Mutating a minibinder against an ACT domain protein

A lone tryptophan sits in a loop at one end of this binding site, which runs along an exposed strand and the helix beside it. The target is an ACT domain-containing protein from Spirosomataceae, and the binder has 94 residues. All structures and changes in binding described here are computed, and none has been checked by measurement.

Target sequence: MSATHLTEHWLQTVYQVVGQERLAFVSDIAQAIQQDETCRLADLHFETDGVQVRGRLTIRTLDARHLFDIPRRLRAVRGVVSVKKV

Starting binder: MSLLEKLRRLRKLVRRFRRLLARYREAVRNGDDSARERAKADLKEQAFLIIRLFFRMLGLESPIKEMEVSVNDSDSGNAILSVRMRFPPEEEAQ

Folding the sequences together gives this model.
Amino acid sequence: MSATHLTEHWLQTVYQVVGQERLAFVSDIAQAIQQDETCRLADLHFETDGVQVRGRLTIRTLDARHLFDIPRRLRAVRGVVSVKKV
Amino acid sequence: MSLLEKLRRLRKLVRRFRRLLARYREAVRNGDDSARERAKADLKEQAFLIIRLFFRMLGLESPIKEMEVSVNDSDSGNAILSVRMRFPPEEEAQ
């Protein structure tokens, strides 16, 4: 039996993000993660009252080294206030 | 569709979204439950189109497996917009 379902290429992590609402906020967050092939979104869930936006991202990465870069990428998105690894 | 056409469509959708928000707020102020529910339904549809168009412009639309948008009332009188997306499992990432 091959262990193909045990591919160690993809590690999953979850981040909580809070920011200032603007129309492109969620799409800019998604782009920051998928700007290259080292990281991919699995799930996102965001909520806004028109002023603040907050939510959660589930992210798959090819290499544990990229886990260090993910919060930096997210914090660089305009309007992001905080990023916390769950 | 060209990038210019997508931007024109986006501007129209955003303008309509802002008008729908104004209608929602007015309905809340007036206690008009029927108008409030209609505005919520329209806001949900409009938000869905806007978010999908943004993702298309960024080349991220095709990976989306599932997208849900909801609009809820709040104590403050603001509409609460919620969006959830699921992206395909590893098999489609090949």
């Amino acid at each position: 039996m091959s262990a193909t379902h045990l591919t160690e290429h993809w590690l999953q992590t979850v981040y909580q993000v809070v920011g200032q609402e603007r129309l492109a906020f969620v799409s800019d967050i998604a782009q920051a993660i998928q700007q290259d092939e080292t990281c991919r979104l699995a799930d996102l869930h965001f909520e806004t009252d028109g002023v603040q936006v907050r939510g959660r991202l589930t992210i798959r990465t090819l290499d544990a080294r990229h886990l260090f870069d993910i919060p930096r990428r997210l914090r660089a998105v305009r309007g992001v206030v905080s990023v916390k690894k769950v | 569709m060209s990038l210019l056409e997508k931007l024109r469509r986006l501007r129209k959708l955003v303008r309509r979204f802002r008008r729908l928000l104004a209608r929602y707020r007015e309905a809340v102020r007036n206690g008009d439950d029927s108008a409030r529910e209609r505005a919520k339904a329209d806001l949900k549809e409009q938000a869905f189109l806007i978010i999908r168009l943004f993702f298309r412009m960024l080349g991220l639309e095709s990976p989306i497996k599932e997208m849900e948008v909801s609009v809820n009332d709040s104590d403050s009188g603001n509409a609460i917009l919620s969006v959830r997306m699921r992206f395909p499992p590893e098999e489609e990432a090949q």

In the starting model, the binder's second strand pairs with the target's strand, through backbone hydrogen bonds from binder L81, V83, M85 and F87 to target T48, F46, L44 and A42. The binder's second helix rests against the target's helix. Each trial mutates the parent, meaning the best design so far. Mutated positions are always the binder's.

Trial 1. What do L58K and R86S do? L58, in the second helix, lies against target S27 and Q31, while R86, in the pairing strand, only grazes target A42 and D43.
Result: The variant is predicted to bind better and becomes the parent. K58 keeps leucine's contacts and adds a hydrogen bond to target S27 and a salt bridge to D28. S86 stays peripheral, and binder R84 loses its salt bridge to target D43. Lysine's fit to this polar, acidic patch is the likelier cause, though the mutations are not separated.

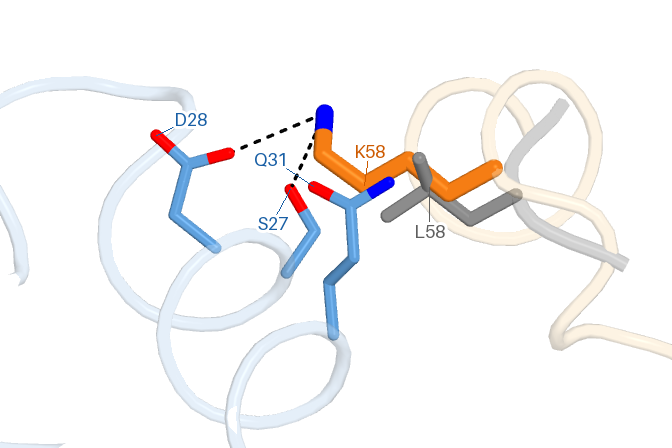
L58K beside target S27, D28 and Q31, with the old side chain gray, the new one orange and target residues blue. Each close-up shows one of several predicted models, with close polar atoms joined by dashes; the text goes by what most predictions agree on, which may be fewer bonds.

Trial 2. How does the parent respond to A79Q and E90Y? A79 brushes target T48 and D49. E90, in the tail loop, hydrogen-bonds to the target's tryptophan, W10, and forms a salt bridge with R60.
Result: The pair underperforms in silico and is dropped. Q79 remains marginal, and Y90 touches W10 without either polar bond. Those bonds may matter, but the cost could also come from tyrosine's bulk or from Q79.

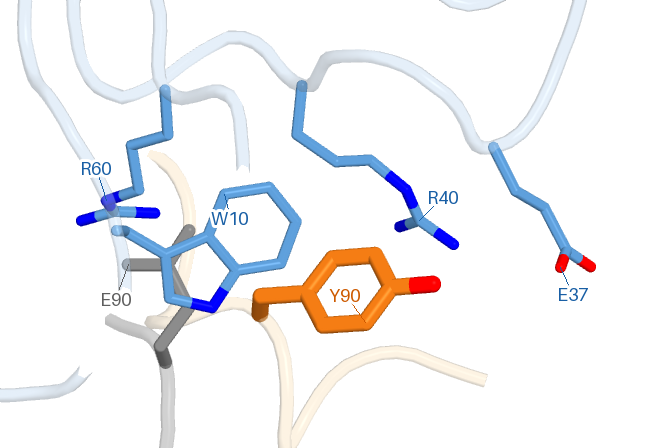
E90Y near target W10, E37, R40 and R60.

Trial 3. What follows from V83I and E91D? V83 makes a backbone hydrogen bond with target F46, and E91 has no lasting target contact.
Result: Predicted binding is about the same, so the parent stays. I83 keeps the bond and D91 stays free. Isoleucine, like valine, is a branched hydrophobic residue suited to strands, which probably explains the tolerance.

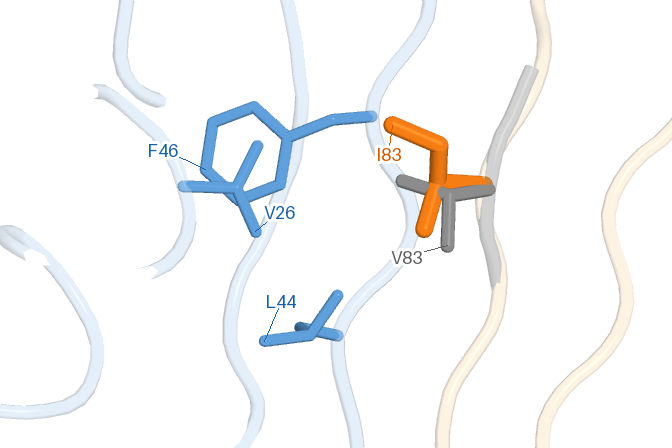
V83I among target V26, L44 and F46.

Trial 4. Do N78Q and A93M make a difference? N78, early in the pairing strand, skims target D49, and A93 is near the chain's end, with no steady partner.
Result: The variant performs like the parent in silico and is not kept. Q78 still only skims D49 and M93 finds no partner, so both seem to lie outside the working interface.

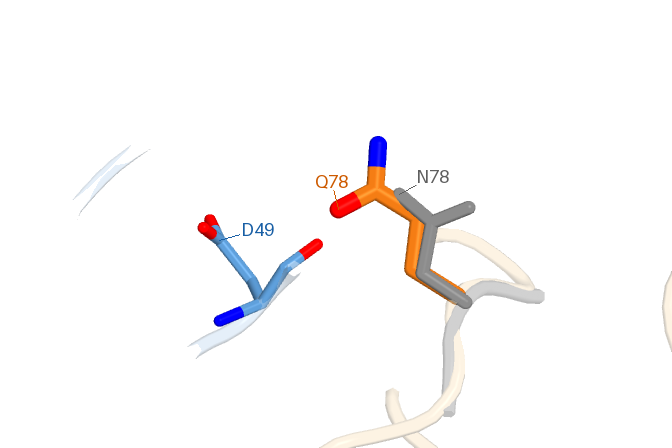
N78Q next to target D49.

Trial 5. What about M85R with F87M? M85 lies against target L44, and F87 covers target L41, A42 and L44.
Result: These mutations are predicted to weaken binding and are discarded. Both backbone bonds survive and R85 still meets L44, but M87 retains only A42. Binder P88 also loses a hydrogen bond to target R60. Losing the ring and placing a charge beside leucine could each be costly.

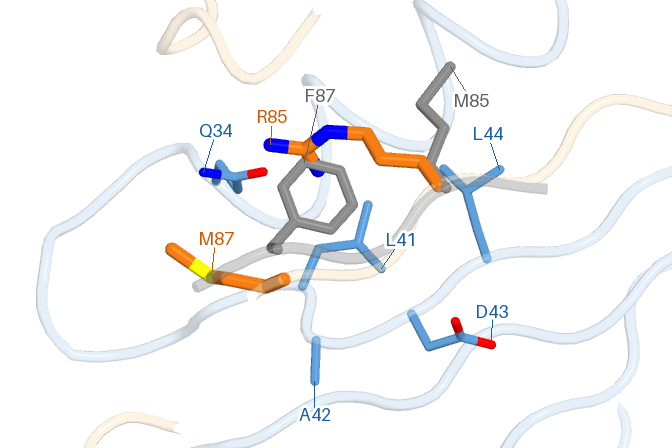
F87M and M85R with target Q34, L41, A42, D43 and L44.

Trial 6. What happens with E90G and A93T? E90 bonds with target W10 and R60, whereas A93 holds on to nothing.
Result: Predicted binding hardly moves, and the parent stands. G90 only grazes target W10, R40 and R60, and T93 is free. The glutamate's bonds thus appear dispensable, which points to tyrosine's bulk or Q79 as the problem in trial 2.

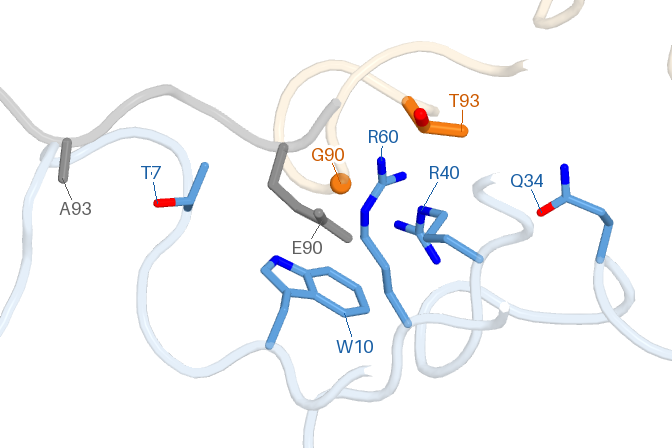
E90G and A93T, shown with target W10, R40 and R60.

Trial 7. How do P63W and L81R fare? P63, in the loop after the second helix, has no steady target contact. L81 makes a backbone hydrogen bond with target T48.
Result: This design outperforms the parent in silico and replaces it. R81 keeps the bond and now also rests against T48, W63 brushes target Q34, and binder V83 reaches target V26. Hydrogen bonds from binder S82 to target H45 and binder P88 to target R60 disappear. A snugger fit may be responsible, but neither mutation can be credited alone.

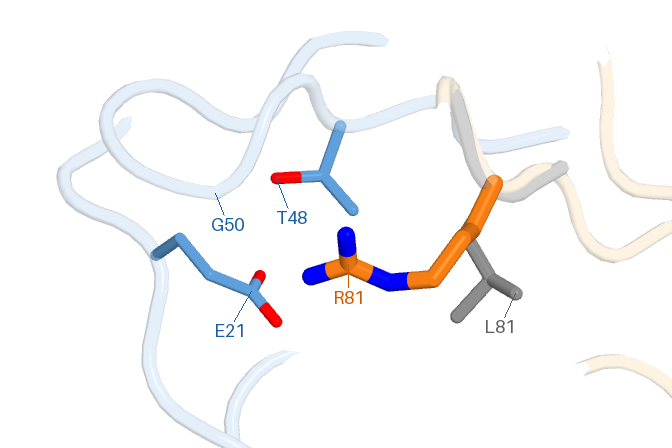
L81R near target E21, T48 and G50.

Trial 8. What is the effect of R81W and M85Y? R81 pairs with and lies against target T48, and M85 does the same with target L44.
Result: The variant is predicted to bind much more weakly and is rejected. Both residues keep those contacts, and Y85 also reaches target V26, which binder V83 no longer touches. The rings may crowd the interface, although the contacts alone do not account for so large a drop.

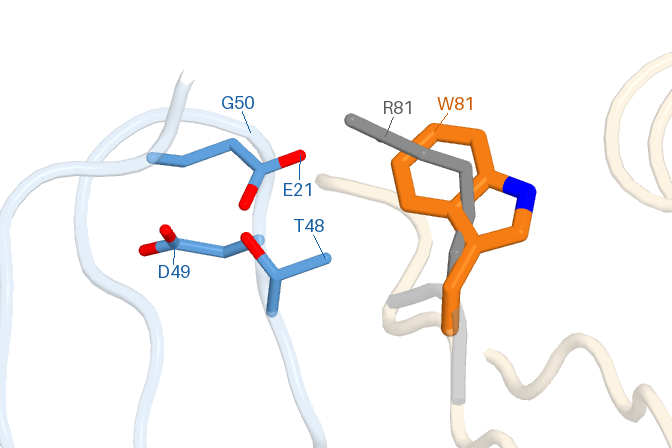
R81W near target E21, T48, D49 and G50.

Trial 9. Where do V83N and S86R lead? V83 touches target V26 and pairs with F46, while S86 has only glancing contact with target A42 and D43.
Result: The combination is predicted to bind far worse and is set aside. No reliable bound arrangement emerges. Since the starting binder docks with R86, suspicion falls on N83, a polar amide in a hydrophobic spot and a poorer strand former than valine.

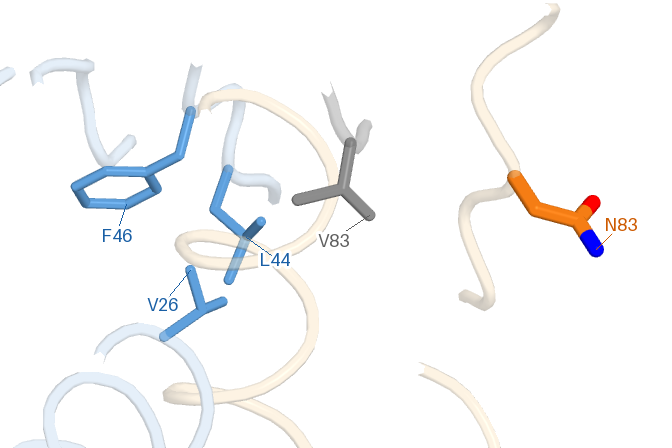
V83N laid onto the parent's pose, among target V26, L44 and F46.

Trial 10. What comes of N78Y and V83A? N78 skims target D49, and V83 has its side chain against target V26.
Result: Binding is predicted to weaken, so the parent is retained. Y78 remains marginal. A83 keeps the backbone bond to target F46 but loses V26, while binder R84 regains its salt bridge to target D43. Alanine is probably too small to fill the space.

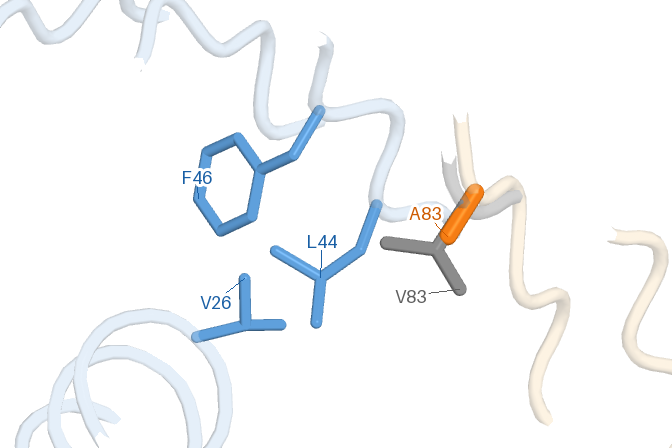
V83A among target V26, L44 and F46.

Trial 11. How do F54L and F87I compare with the parent? F54, in the second helix, lies on target L23 and A24, and F87 spans target L41 through L44.
Result: The variant underperforms by a wide margin in silico and is dropped. L54 keeps both contacts, but I87 loses target D43 and L44. Binder K58 also loses its hydrogen bond to target S27. Smaller aliphatic side chains may not fill the room that the rings occupy.

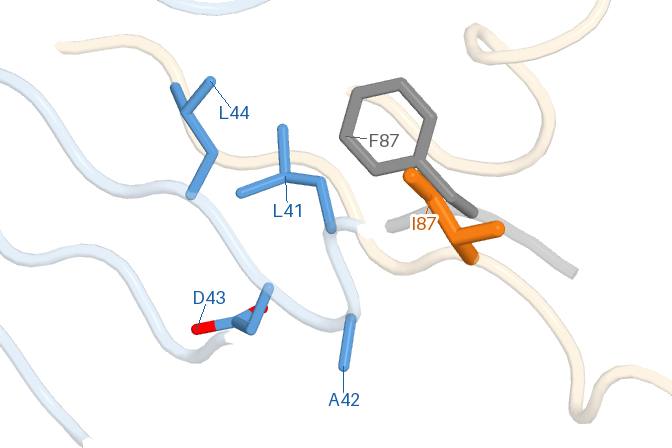
F87I against target L41, A42, D43 and L44.

Trial 12. Do I80V and S86K shift anything? I80, in the pairing strand, contacts target E47 and D49, and S86 grazes target A42 and D43.
Result: There is no clear change in predicted binding, and neither is adopted. V80 keeps both contacts, and K86 forms no salt bridge with D43. Position 86 seems to accept a positive charge, which supports blaming N83 in trial 9.

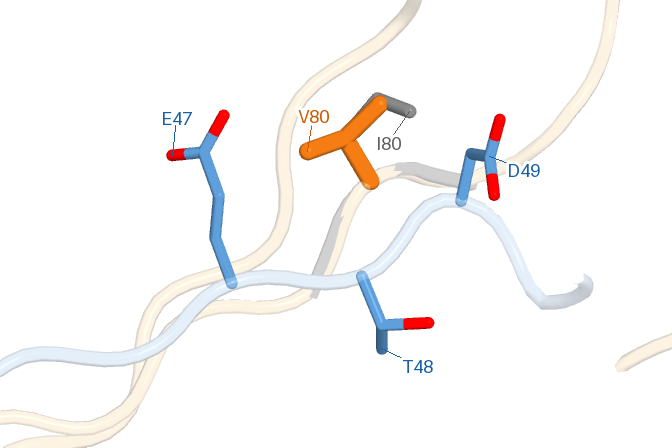
I80V beside target E47, T48 and D49.

Trial 13. What do M85Q and E90D bring? M85 pairs with and leans on target L44. In this parent, E90 simply touches target W10.
Result: They are predicted to weaken binding severely and are discarded. The model cannot place the binder with confidence. Because glycine is tolerated at position 90, Q85 is the likelier cause: it is about methionine's size but brings a polar amide to a hydrophobic contact.

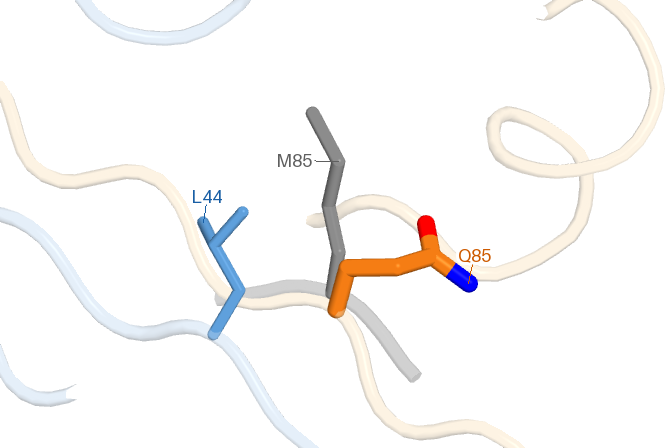
M85Q next to target L44.

Trial 14. What happens when F54W joins F55Y? F54 contacts target L23 and A24, and F55 lies across target V26, S27 and A30.
Result: This variant is predicted to bind much worse and is not kept. W54 retains only A24 and Y55 only S27, and binder K58 loses its hydrogen bond to S27. The larger ring and added hydroxyl may stop the helices from meeting closely.

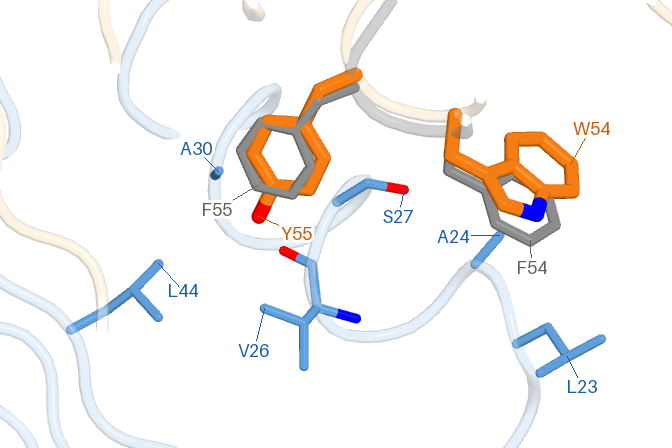
F55Y and F54W facing target L23, A24, V26, S27 and A30.

Trial 15. How does V83A behave alongside F87R? V83 touches target V26 and pairs with F46, while F87 covers target L41 through L44.
Result: The design heavily underperforms in silico, leaving the parent in place. The binder shifts, and neither new residue keeps a steady target contact. The drop exceeds that of trial 10, which also has A83, suggesting that arginine suits the leucine-lined patch poorly.

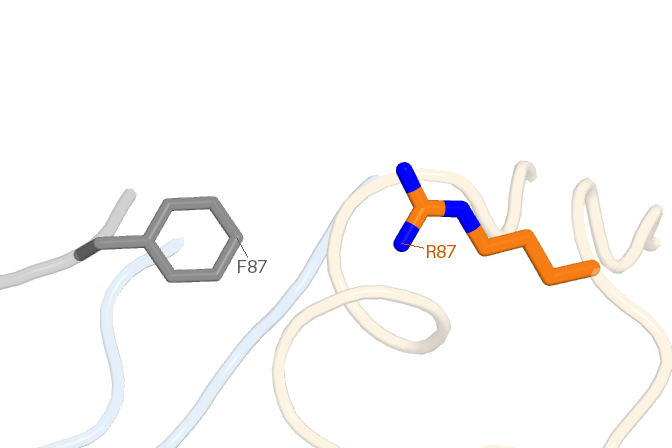
F87R with the parent laid onto the new pose, where no target residue is near enough to draw.

Trial 16. What changes with R81Q and S82V? R81 pairs with and rests on target T48, and S82 touches target E47.
Result: Predicted binding stays level, and the parent is unchanged. Q81 preserves the T48 contacts, V82 touches target H45 as well as E47, and binder V83 trades side-chain contact with target V26 for F46. Position 81 apparently does not require a charge.

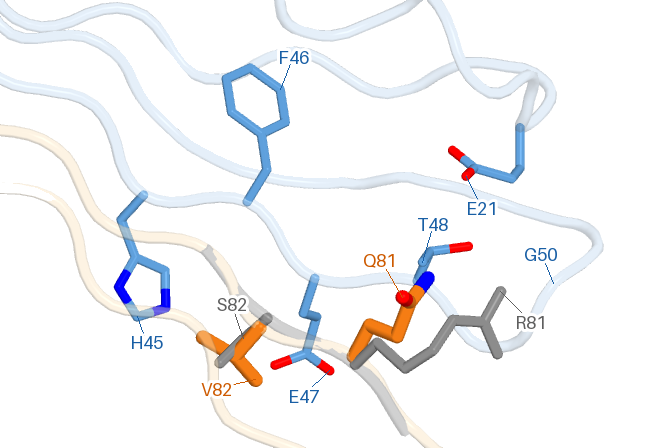
R81Q and S82V along target H45, F46, E47 and T48.

Trial 17. Do F17Y and E91K matter? F17, in the first helix, is just within reach of target L23, and E91 has no stable partner.
Result: The variant matches the parent in silico and is not carried forward. Y17 settles against L23 and K91 remains free. The extra contact seems too peripheral to count.

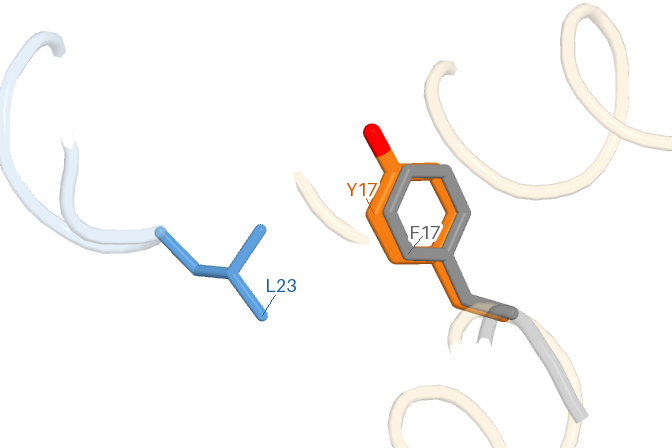
F17Y beside target L23.

Trial 18. What is the outcome of F54K and E91D? F54 lies on target L23 and A24, while E91 makes no steady contact.
Result: The pair is predicted to bind far more weakly and is rejected. No trustworthy complex is obtained. D91 appears harmless in trial 3, so the probable cause is lysine's charge against a nonpolar patch.

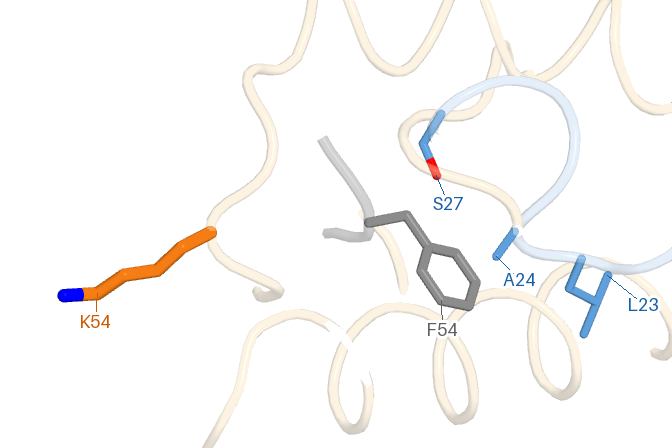
F54K laid onto the parent's pose, near target L23, A24 and S27.

Trial 19. How do F55V and F87Y turn out? F55 contacts target V26, S27 and A30, and F87 spans target L41 through L44.
Result: The variant is predicted to bind worse and is dropped. V55 has no steady contact, and Y87 keeps L41 and A42 but loses D43 and L44. Valine is probably too short, and the hydroxyl may displace the ring at position 87.

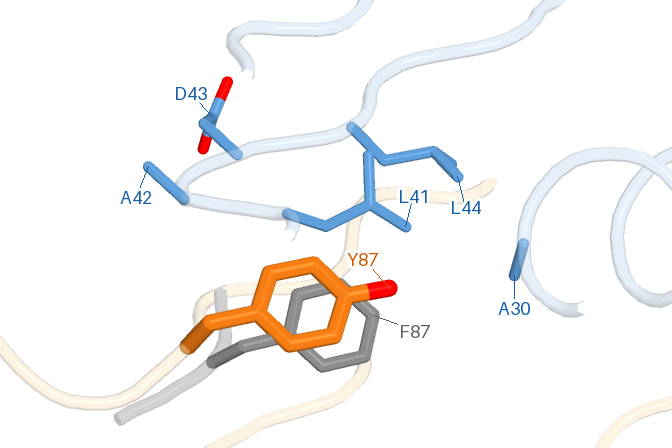
F87Y with target A30, L41, A42, D43 and L44.

The best design overall comes from trial 7 and carries L58K, P63W, L81R and R86S. It is predicted to bind far better than the start, with a confidently modelled interface.

Final binder: MSLLEKLRRLRKLVRRFRRLLARYREAVRNGDDSARERAKADLKEQAFLIIRLFFRMKGLESWIKEMEVSVNDSDSGNAIRSVRMSFPPEEEAQ

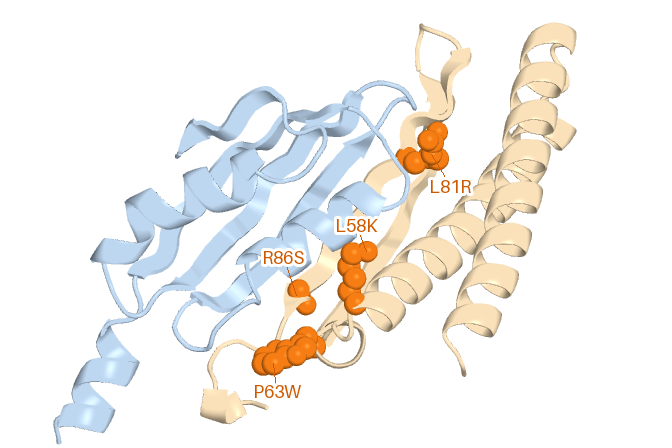
The final complex, with the target pale blue, the binder pale orange and side chains that differ from the start as orange spheres.

The predictions favor a binder that pairs its backbone with the target's strand from A42 to T48 and fills the neighboring surface with well-fitted hydrophobic side chains. That means valine or isoleucine at binder position 83 near target V26, methionine at 85 against L44, and phenylalanine at 87 over L41 and L44. On the target's helix, they favor phenylalanine at binder positions 54 and 55, covering L23, A24, V26, S27 and A30. Because mutations come in pairs, these individual preferences are inferences.

Polar side chains are favored at the rim: lysine at binder position 58 for target S27 and D28, and arginine or glutamine at 81 beside T48. Binder positions 86, 91 and 93 appear permissive, and bonds from position 90 to target W10 and R60 seem optional. The predictions argue against charges or amides in the hydrophobic center, against trimming its side chains, and against bulkier rings there, even ones differing by a single hydroxyl.